Antibody variants against a bacterial methyltransferase

The target is bacterial methylated-DNA--[protein]-cysteine S-methyltransferase: MYLLAMKLDTFWAAGEAEREKVARISLFYRKSNLYAYLKIRRDGIAKSSALLECLKKDLLSYVQGEKISFVNYPLKMDNYSSFFIRIWTLTQEIPYGEFRSYKWLSERAGTKGYRAVGAALARNPFPILVPCHRVIKKNGNLGGYSAGLKLKKKLLKIEGILPAD

The starting antibody Fv, numbered sequentially along each chain, is: VH: QVQLQQSGPRLVRPSQTLSLTCAISGDSVTYAFAAWSWIRQSPSRGLEWLGRTSWLDKWNNYYAVSVKSRITVNPDTSRNQFTLQLNSVTPEDTALYYCARENQEKMGTGYFDYWGQGTLVTVSS VL: QSALTQPASVSGSPGQSITISCTGTSSDMGSDNPVSWYQQHPDKAPKVLLYDVSKRASGVSSRFSGSKSGNTASLTISGLQAEDQADYHCSSTKKLSPTVFGGGTKLTVL

Backbone model:
């Protein structure tokens, strides 16, 4: 198990890896939340891996506005339901700088359960790599985000979906 | 089936403000996967996009550089419409004005799938 | 001084195929920029034919097709019919940026 903390422009992240797969990405709006997370996660975790260092480099480029594809990063999916994996895999099909409705995603998943789709997106363990921030409501409400709405807005601004300040 | 109905004056004097309204039926001005644009057409310039408004978390406005200092596009959610205001008009602003829905459901691209009927506006003394 | 360059006019006979070009800078017409095409009959609003380079709008005949190579997009009309006589406009869009139009092409069906 490997861990790497990073500052991504105006927010913070922790990447975790296991057996050459990304196991989790956590985003933090405040630095203090990153430190609280690291304090809990310190036991038995190695400093970093080559995989996480590559991911950090790509994430740094991403927050500067570069179109980075994360689809080739191996994700550890072995402890999640097939429905959640399906939703996250379909979400990865949404290109950089584009957005889709919850209806679009549920139709591609073959379900009318919009709440179940929302629950899967809210429990996304790989924010950015699985781009749930690109899923919004048809009425222009951004919906929820696992790391909070402020971070969802930052990601949408990075990709040019929302205008920069 | 989306329909766009235009209204507004057809004659405007130089230095005055051109104001046009586009009423929307069959869709909402707050639909996140559309933007609401004004486009004009003249024999000398052809089709010219002027600006748009769109709703995603807040109103997001974009204007053509050529008119940016003089243009405002205003949504009105209560009446389900949007307006064009173009200040300080000159005879060069004489054109056929269209409102259009800009479809943004895929790739964040602008293609205009529904158009108003057009309003010929003459700027003359 | 349209941002996109189209021929001013093209002509063809019924049953023939014609192609209308639309060329711009890499900024306006680069590989990531979607292209759309509009048909406009006299005294009518434009009507979308194609979007995203080659996708046909609902109800548009398969006689209309589109492609893009480098900074040039092409509209091809096969099996020309009298009702195809109209003006044709191309456009290109970037996210959160101005839409640009071509100068238009008048198609005459002989």

Every structure and change in binding described here is a computed prediction, not a measurement.

1. In the starting design, our first reference, heavy-chain L56 nestles among target F99, I136, G140, L142 and L162. Would you expect L56→N to improve, impair or maintain binding? Prediction: It likely impairs binding severely. The variant has no reliable placement on the target, so its contacts are unknown. Asparagine is close to leucine in size, which suggests that the trouble is putting a polar amide into a hydrophobic patch.

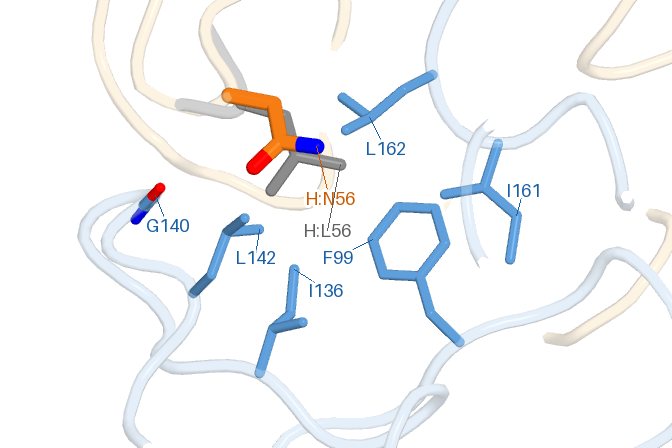
Heavy-chain L56→N is laid onto the reference pose, with the old side chain gray, the new one orange, and target F99, I136, G140, L142, I161 and L162 blue. Only one of the repeated predictions is pictured each time, with dashes for its possible hydrogen bonds; the text counts only contacts that most of the models share.

2. Suppose the reference instead acquires heavy-chain L56→Y, bringing an aromatic ring to the same patch. Which way would binding move? Prediction: Sharply downward, most likely. Again, no trustworthy pose emerges. Tyrosine is probably too long and rigid for the space that leucine fills, so this site seems to select for shape as well as hydrophobicity. Leucine stays.

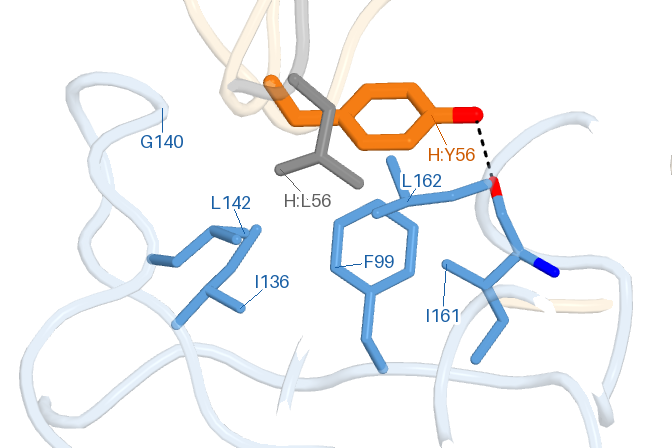
Heavy-chain L56→Y is shown with target F99, I136, G140, L142, I161 and L162.

3. Heavy-chain F33 lies against target F99, R100, S101, I136 and K138. Rank F33→V against the reference: which binds more strongly? Prediction: The reference, by a wide margin. The variant cannot be positioned with confidence. Valine is still hydrophobic, but its short, branched side chain probably cannot span the surface that the flat ring covers.

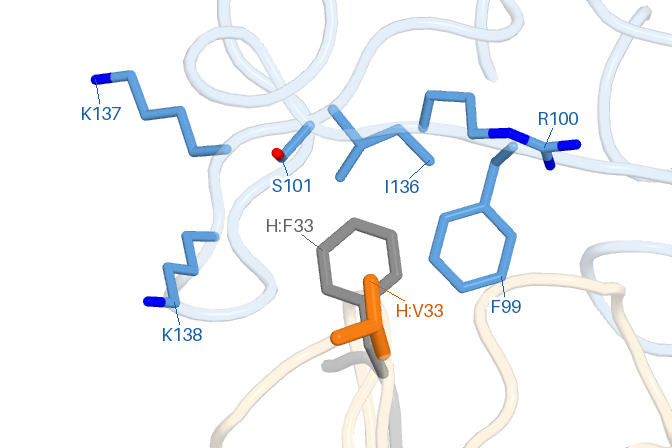
Heavy-chain F33→V is shown with target F99, R100, S101, I136, K137 and K138.

4. Heavy-chain Q104, in CDR-H3, makes no consistent contact with the target. Should you worry that Q104→E might wreck binding? Prediction: No, it seems to leave binding alone. The glutamate only grazes target F99, and light-chain L96 loses contact with target I161. The new charge is probably tolerated because it sits at the margin of the interface. The edit is not kept.

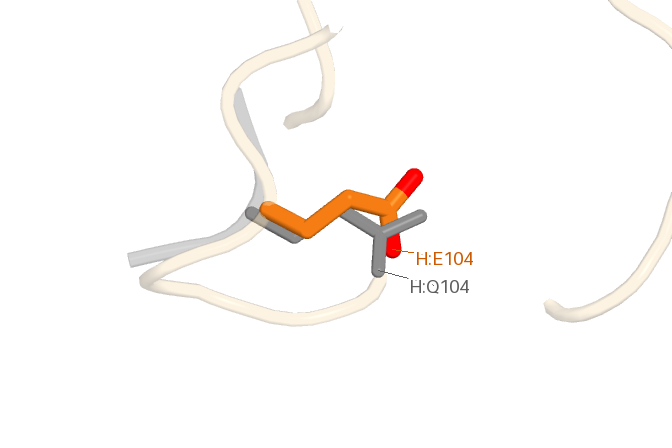
Heavy-chain Q104→E is shown with no target residue near enough to draw.

5. Farther along that loop, heavy-chain M107 rests against target E98. Is binding lost with M107→S? Prediction: No, it is strengthened. Serine still touches target E98, and heavy-chain K58 gains a contact with target P163. A small hydroxyl-bearing side chain may suit this charged neighbourhood better than a long hydrophobic one, though the contacts do not settle the cause. This variant becomes the reference.

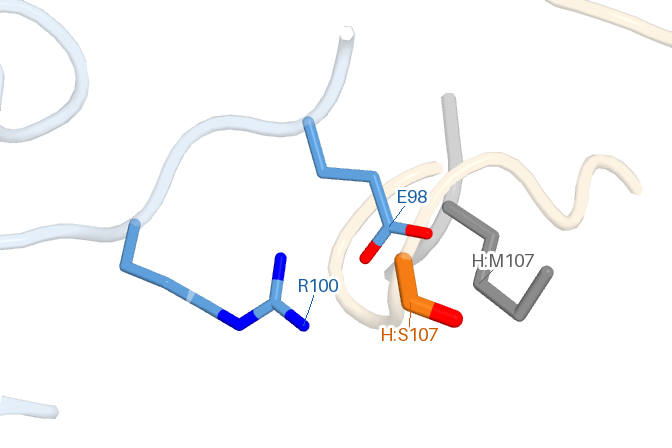
Heavy-chain M107→S is shown beside target E98 and R100.

6. Heavy-chain T30, in CDR-H1, only brushes target K138, N139 and G140. Does T30→S improve, impair or maintain binding? Prediction: It likely maintains it. Serine stays in faint contact with target K138 and N139. The edit keeps the hydroxyl and removes a methyl group that apparently contributes little. The reference retains threonine.

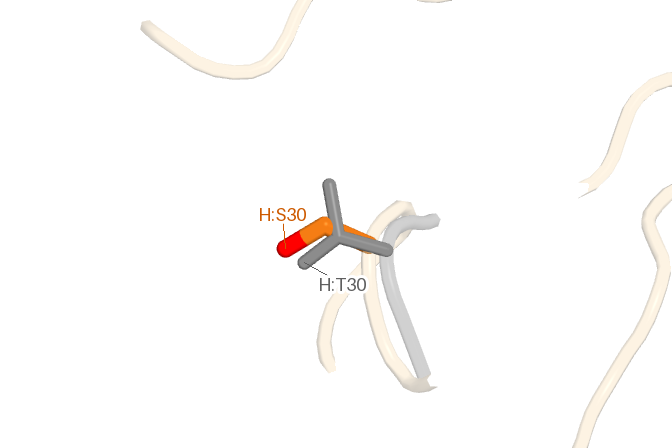
Heavy-chain T30→S is shown with no target residue close enough to appear.

7. Heavy-chain D57 forms a salt bridge with target K153, touches target L142 and shares a backbone-to-backbone hydrogen bond with target G140. If the reference acquires D57→L, where does binding go? Prediction: Most likely far downward. The variant yields no dependable pose. A plausible cause is that leucine cannot replace the carboxylate, leaving the target lysine without its opposite charge.

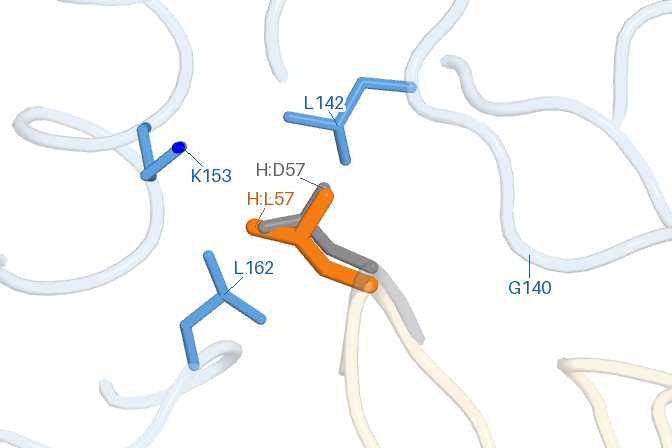
Heavy-chain D57→L is shown with target G140, L142, K153 and L162.

8. Heavy-chain Y31 leans on target K138. Which binds more strongly, the Y31→F variant or the reference? Prediction: Neither; they look equivalent. Phenylalanine keeps the same contact, while heavy-chain K58 parts from target P163. The ring probably does the work against the lysine, with little help from the hydroxyl. Tyrosine stays in the reference.

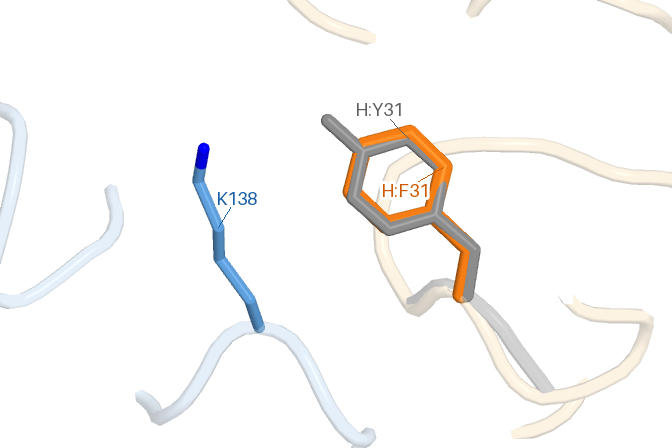
Heavy-chain Y31→F is shown next to target K138.

9. Return to heavy-chain D57, with its links to target G140, L142 and K153. Is there reason to fear that D57→M harms binding? Prediction: Yes, binding is expected to worsen. Methionine preserves the backbone hydrogen bond and touches target N141 and L142, but the salt bridge is gone. Heavy-chain L56 also loses target L142, and heavy-chain K58 loses target P163. Flexible methionine may fit more easily than leucine, yet both results point to a need for the negative charge.

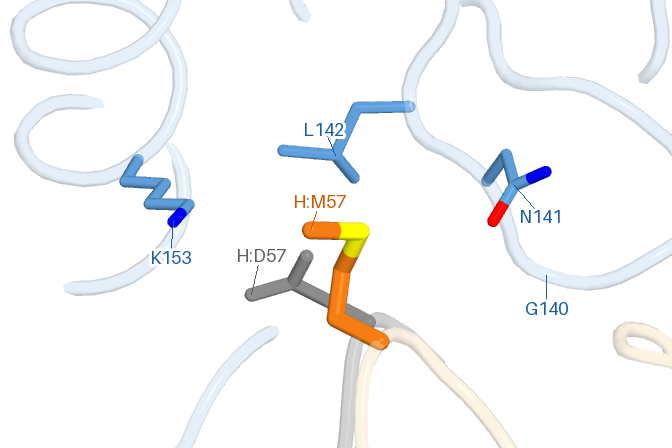
Heavy-chain D57→M is shown with target G140, N141, L142 and K153.

10. The ring of heavy-chain F33 bridges two target stretches, F99 to S101 and I136 to K138. Is binding lost with F33→L? Prediction: Yes, it declines steeply. No convincing arrangement of the complex emerges. Leucine is larger than valine and also falls short, suggesting that the position needs the reach and flat face of an aromatic ring.

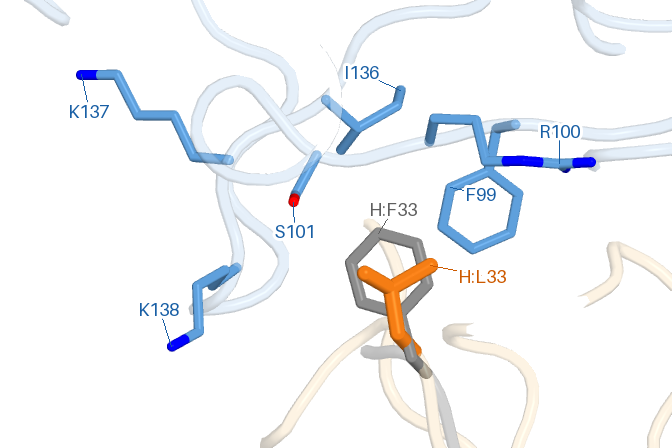
Heavy-chain F33→L is shown among target F99, R100, S101, I136, K137 and K138.

11. Light-chain K95, in CDR-L3, has no persistent target contact in the current reference. Would K95→R improve, impair or maintain binding? Prediction: It likely improves it. Arginine lies against target F99 and I161 and hydrogen-bonds to the I161 backbone. Light-chain L96 trades target G160 for target P163, which heavy-chain K58 releases. Since the charge is unchanged, the gain probably comes from the broad guanidinium group, which can both pack and donate hydrogen bonds. The edit joins heavy-chain M107→S in the reference.

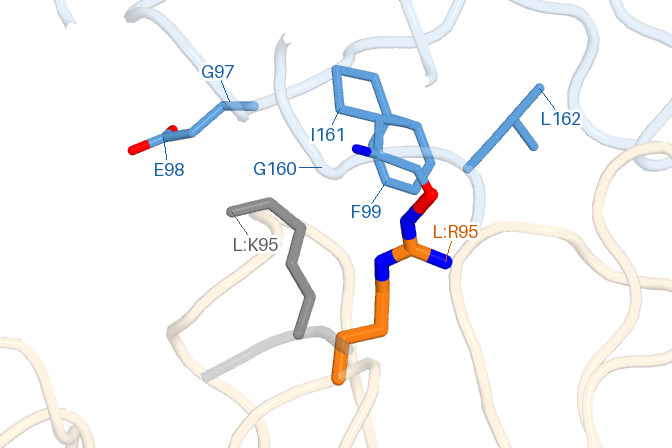
Light-chain K95→R is shown with target G97, E98, F99, G160, I161 and L162.

12. Heavy-chain W55, in CDR-H2, covers target G140 and hydrogen-bonds to the backbone of target N139. Imagine the reference with W55→S: in which direction does binding move? Prediction: Downward, most likely, and by a lot. The variant's placement is too uncertain to assign contacts. Glycine leaves the target backbone exposed for a broad side chain to lie on, and serine is probably too small to cover it.

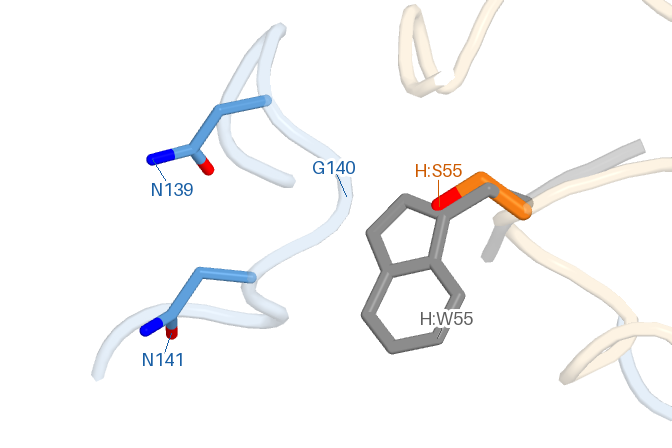
Heavy-chain W55→S is shown beside target N139, G140 and N141.

13. Light-chain L96 now sits against target L162 and P163. Set L96→F against the reference: which is the stronger binder? Prediction: The reference binds more strongly. Phenylalanine keeps both neighbours and also reaches target G160 and I161, so the contacts alone do not explain the decline. The ring may fit awkwardly despite touching more of the target.

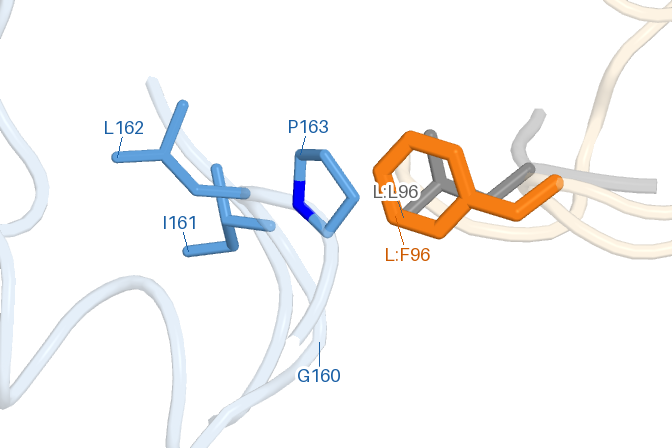
Light-chain L96→F is shown with target G160, I161, L162 and P163.

14. Light-chain L96→G removes the side chain that meets target L162 and P163. Should that worry you? Prediction: Yes, binding is expected to weaken. Glycine makes no lasting contact with the target. It probably gives up useful hydrophobic packing and may loosen the loop. Leucine, between glycine and phenylalanine in size, stays.

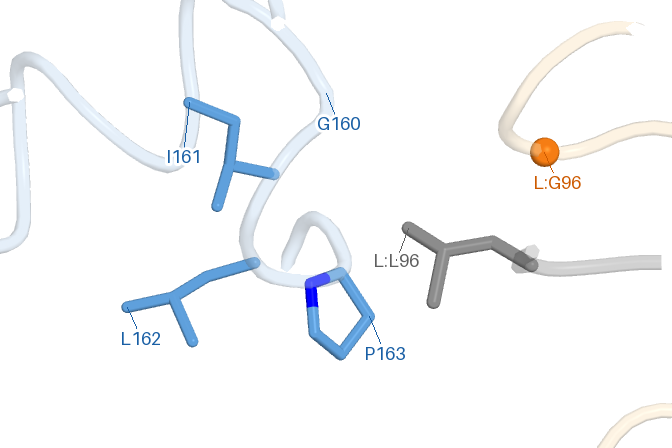
Light-chain L96→G is shown alongside target G160, I161, L162 and P163.

15. Heavy-chain W55 still offers its ring to target G140 and a hydrogen bond to target N139. Is binding lost with W55→F? Prediction: No, it is gained. Phenylalanine covers G140 without the hydrogen bond, and heavy-chain A32 gains packing against target K138. Read alongside the serine variant, this suggests that the aromatic face matters more than the bond, and that a smaller ring may let neighbouring loops settle closer. This variant becomes the reference.

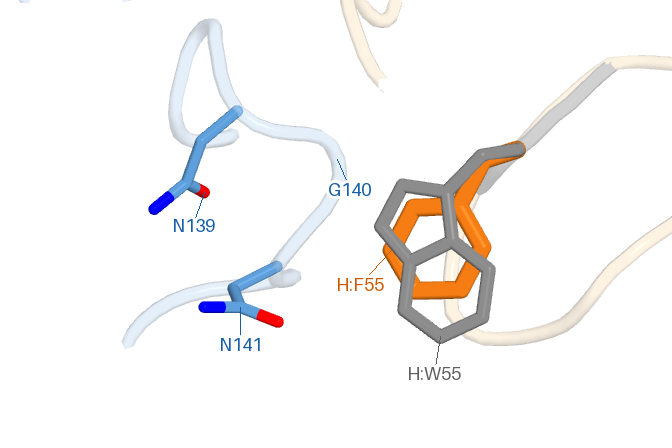
Heavy-chain W55→F is shown with target N139, G140 and N141.

16. In this updated reference, heavy-chain F33 still meets target F99, R100, S101, I136 and K138. Does F33→V improve, impair or maintain binding in this setting? Prediction: It likely impairs binding severely. Valine holds on to target F99 alone. Heavy-chain A32 loses its packing against target K138, and heavy-chain S107 loses the packing and hydrogen bond it has by now formed with target F99. The ring thus seems to support neighbouring contacts as well as its own, and it stays.

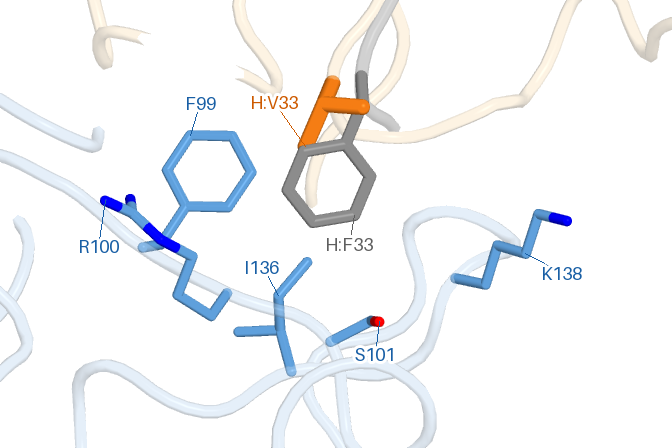
Heavy-chain F33→V is shown with target F99, R100, S101, I136 and K138.

The best design combines heavy-chain W55→F/M107→S with light-chain K95→R, and is predicted to bind far better than the start, with a confidently modelled interface.

Its sequence is: VH: QVQLQQSGPRLVRPSQTLSLTCAISGDSVTYAFAAWSWIRQSPSRGLEWLGRTSFLDKWNNYYAVSVKSRITVNPDTSRNQFTLQLNSVTPEDTALYYCARENQEKSGTGYFDYWGQGTLVTVSS VL: QSALTQPASVSGSPGQSITISCTGTSSDMGSDNPVSWYQQHPDKAPKVLLYDVSKRASGVSSRFSGSKSGNTASLTISGLQAEDQADYHCSSTKRLSPTVFGGGTKLTVL

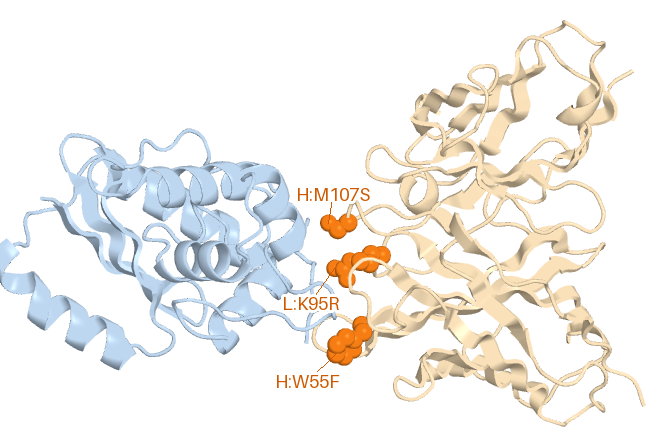
The whole final complex shows the target in pale blue and the binder in pale orange, with side chains that differ from the start as orange spheres.

Against this target, the predictions favor an interface carried by heavy-chain positions 33, 55, 56 and 57. Position 33 calls for an aromatic ring reaching from target F99 to K138, and position 55 for a ring over target G140, with phenylalanine ahead of tryptophan. Position 56 suits leucine in the hydrophobic patch around target I136, L142 and L162, while position 57 suits aspartate paired with target K153.

Around this core, the predictions favor a small polar serine at heavy-chain 107 beside target E98 and F99, arginine at light-chain 95 reaching the backbone of target I161, and a medium-sized leucine at light-chain 96 against target P163. Conservative edits at heavy-chain 30, 31 and 104 make little predicted difference. The changes to avoid are removing the rings at heavy-chain 33 or 55, putting a polar or bulky residue at heavy-chain 56, swapping the charge at heavy-chain 57 for a hydrophobic side chain, and either enlarging or removing the side chain at light-chain 96.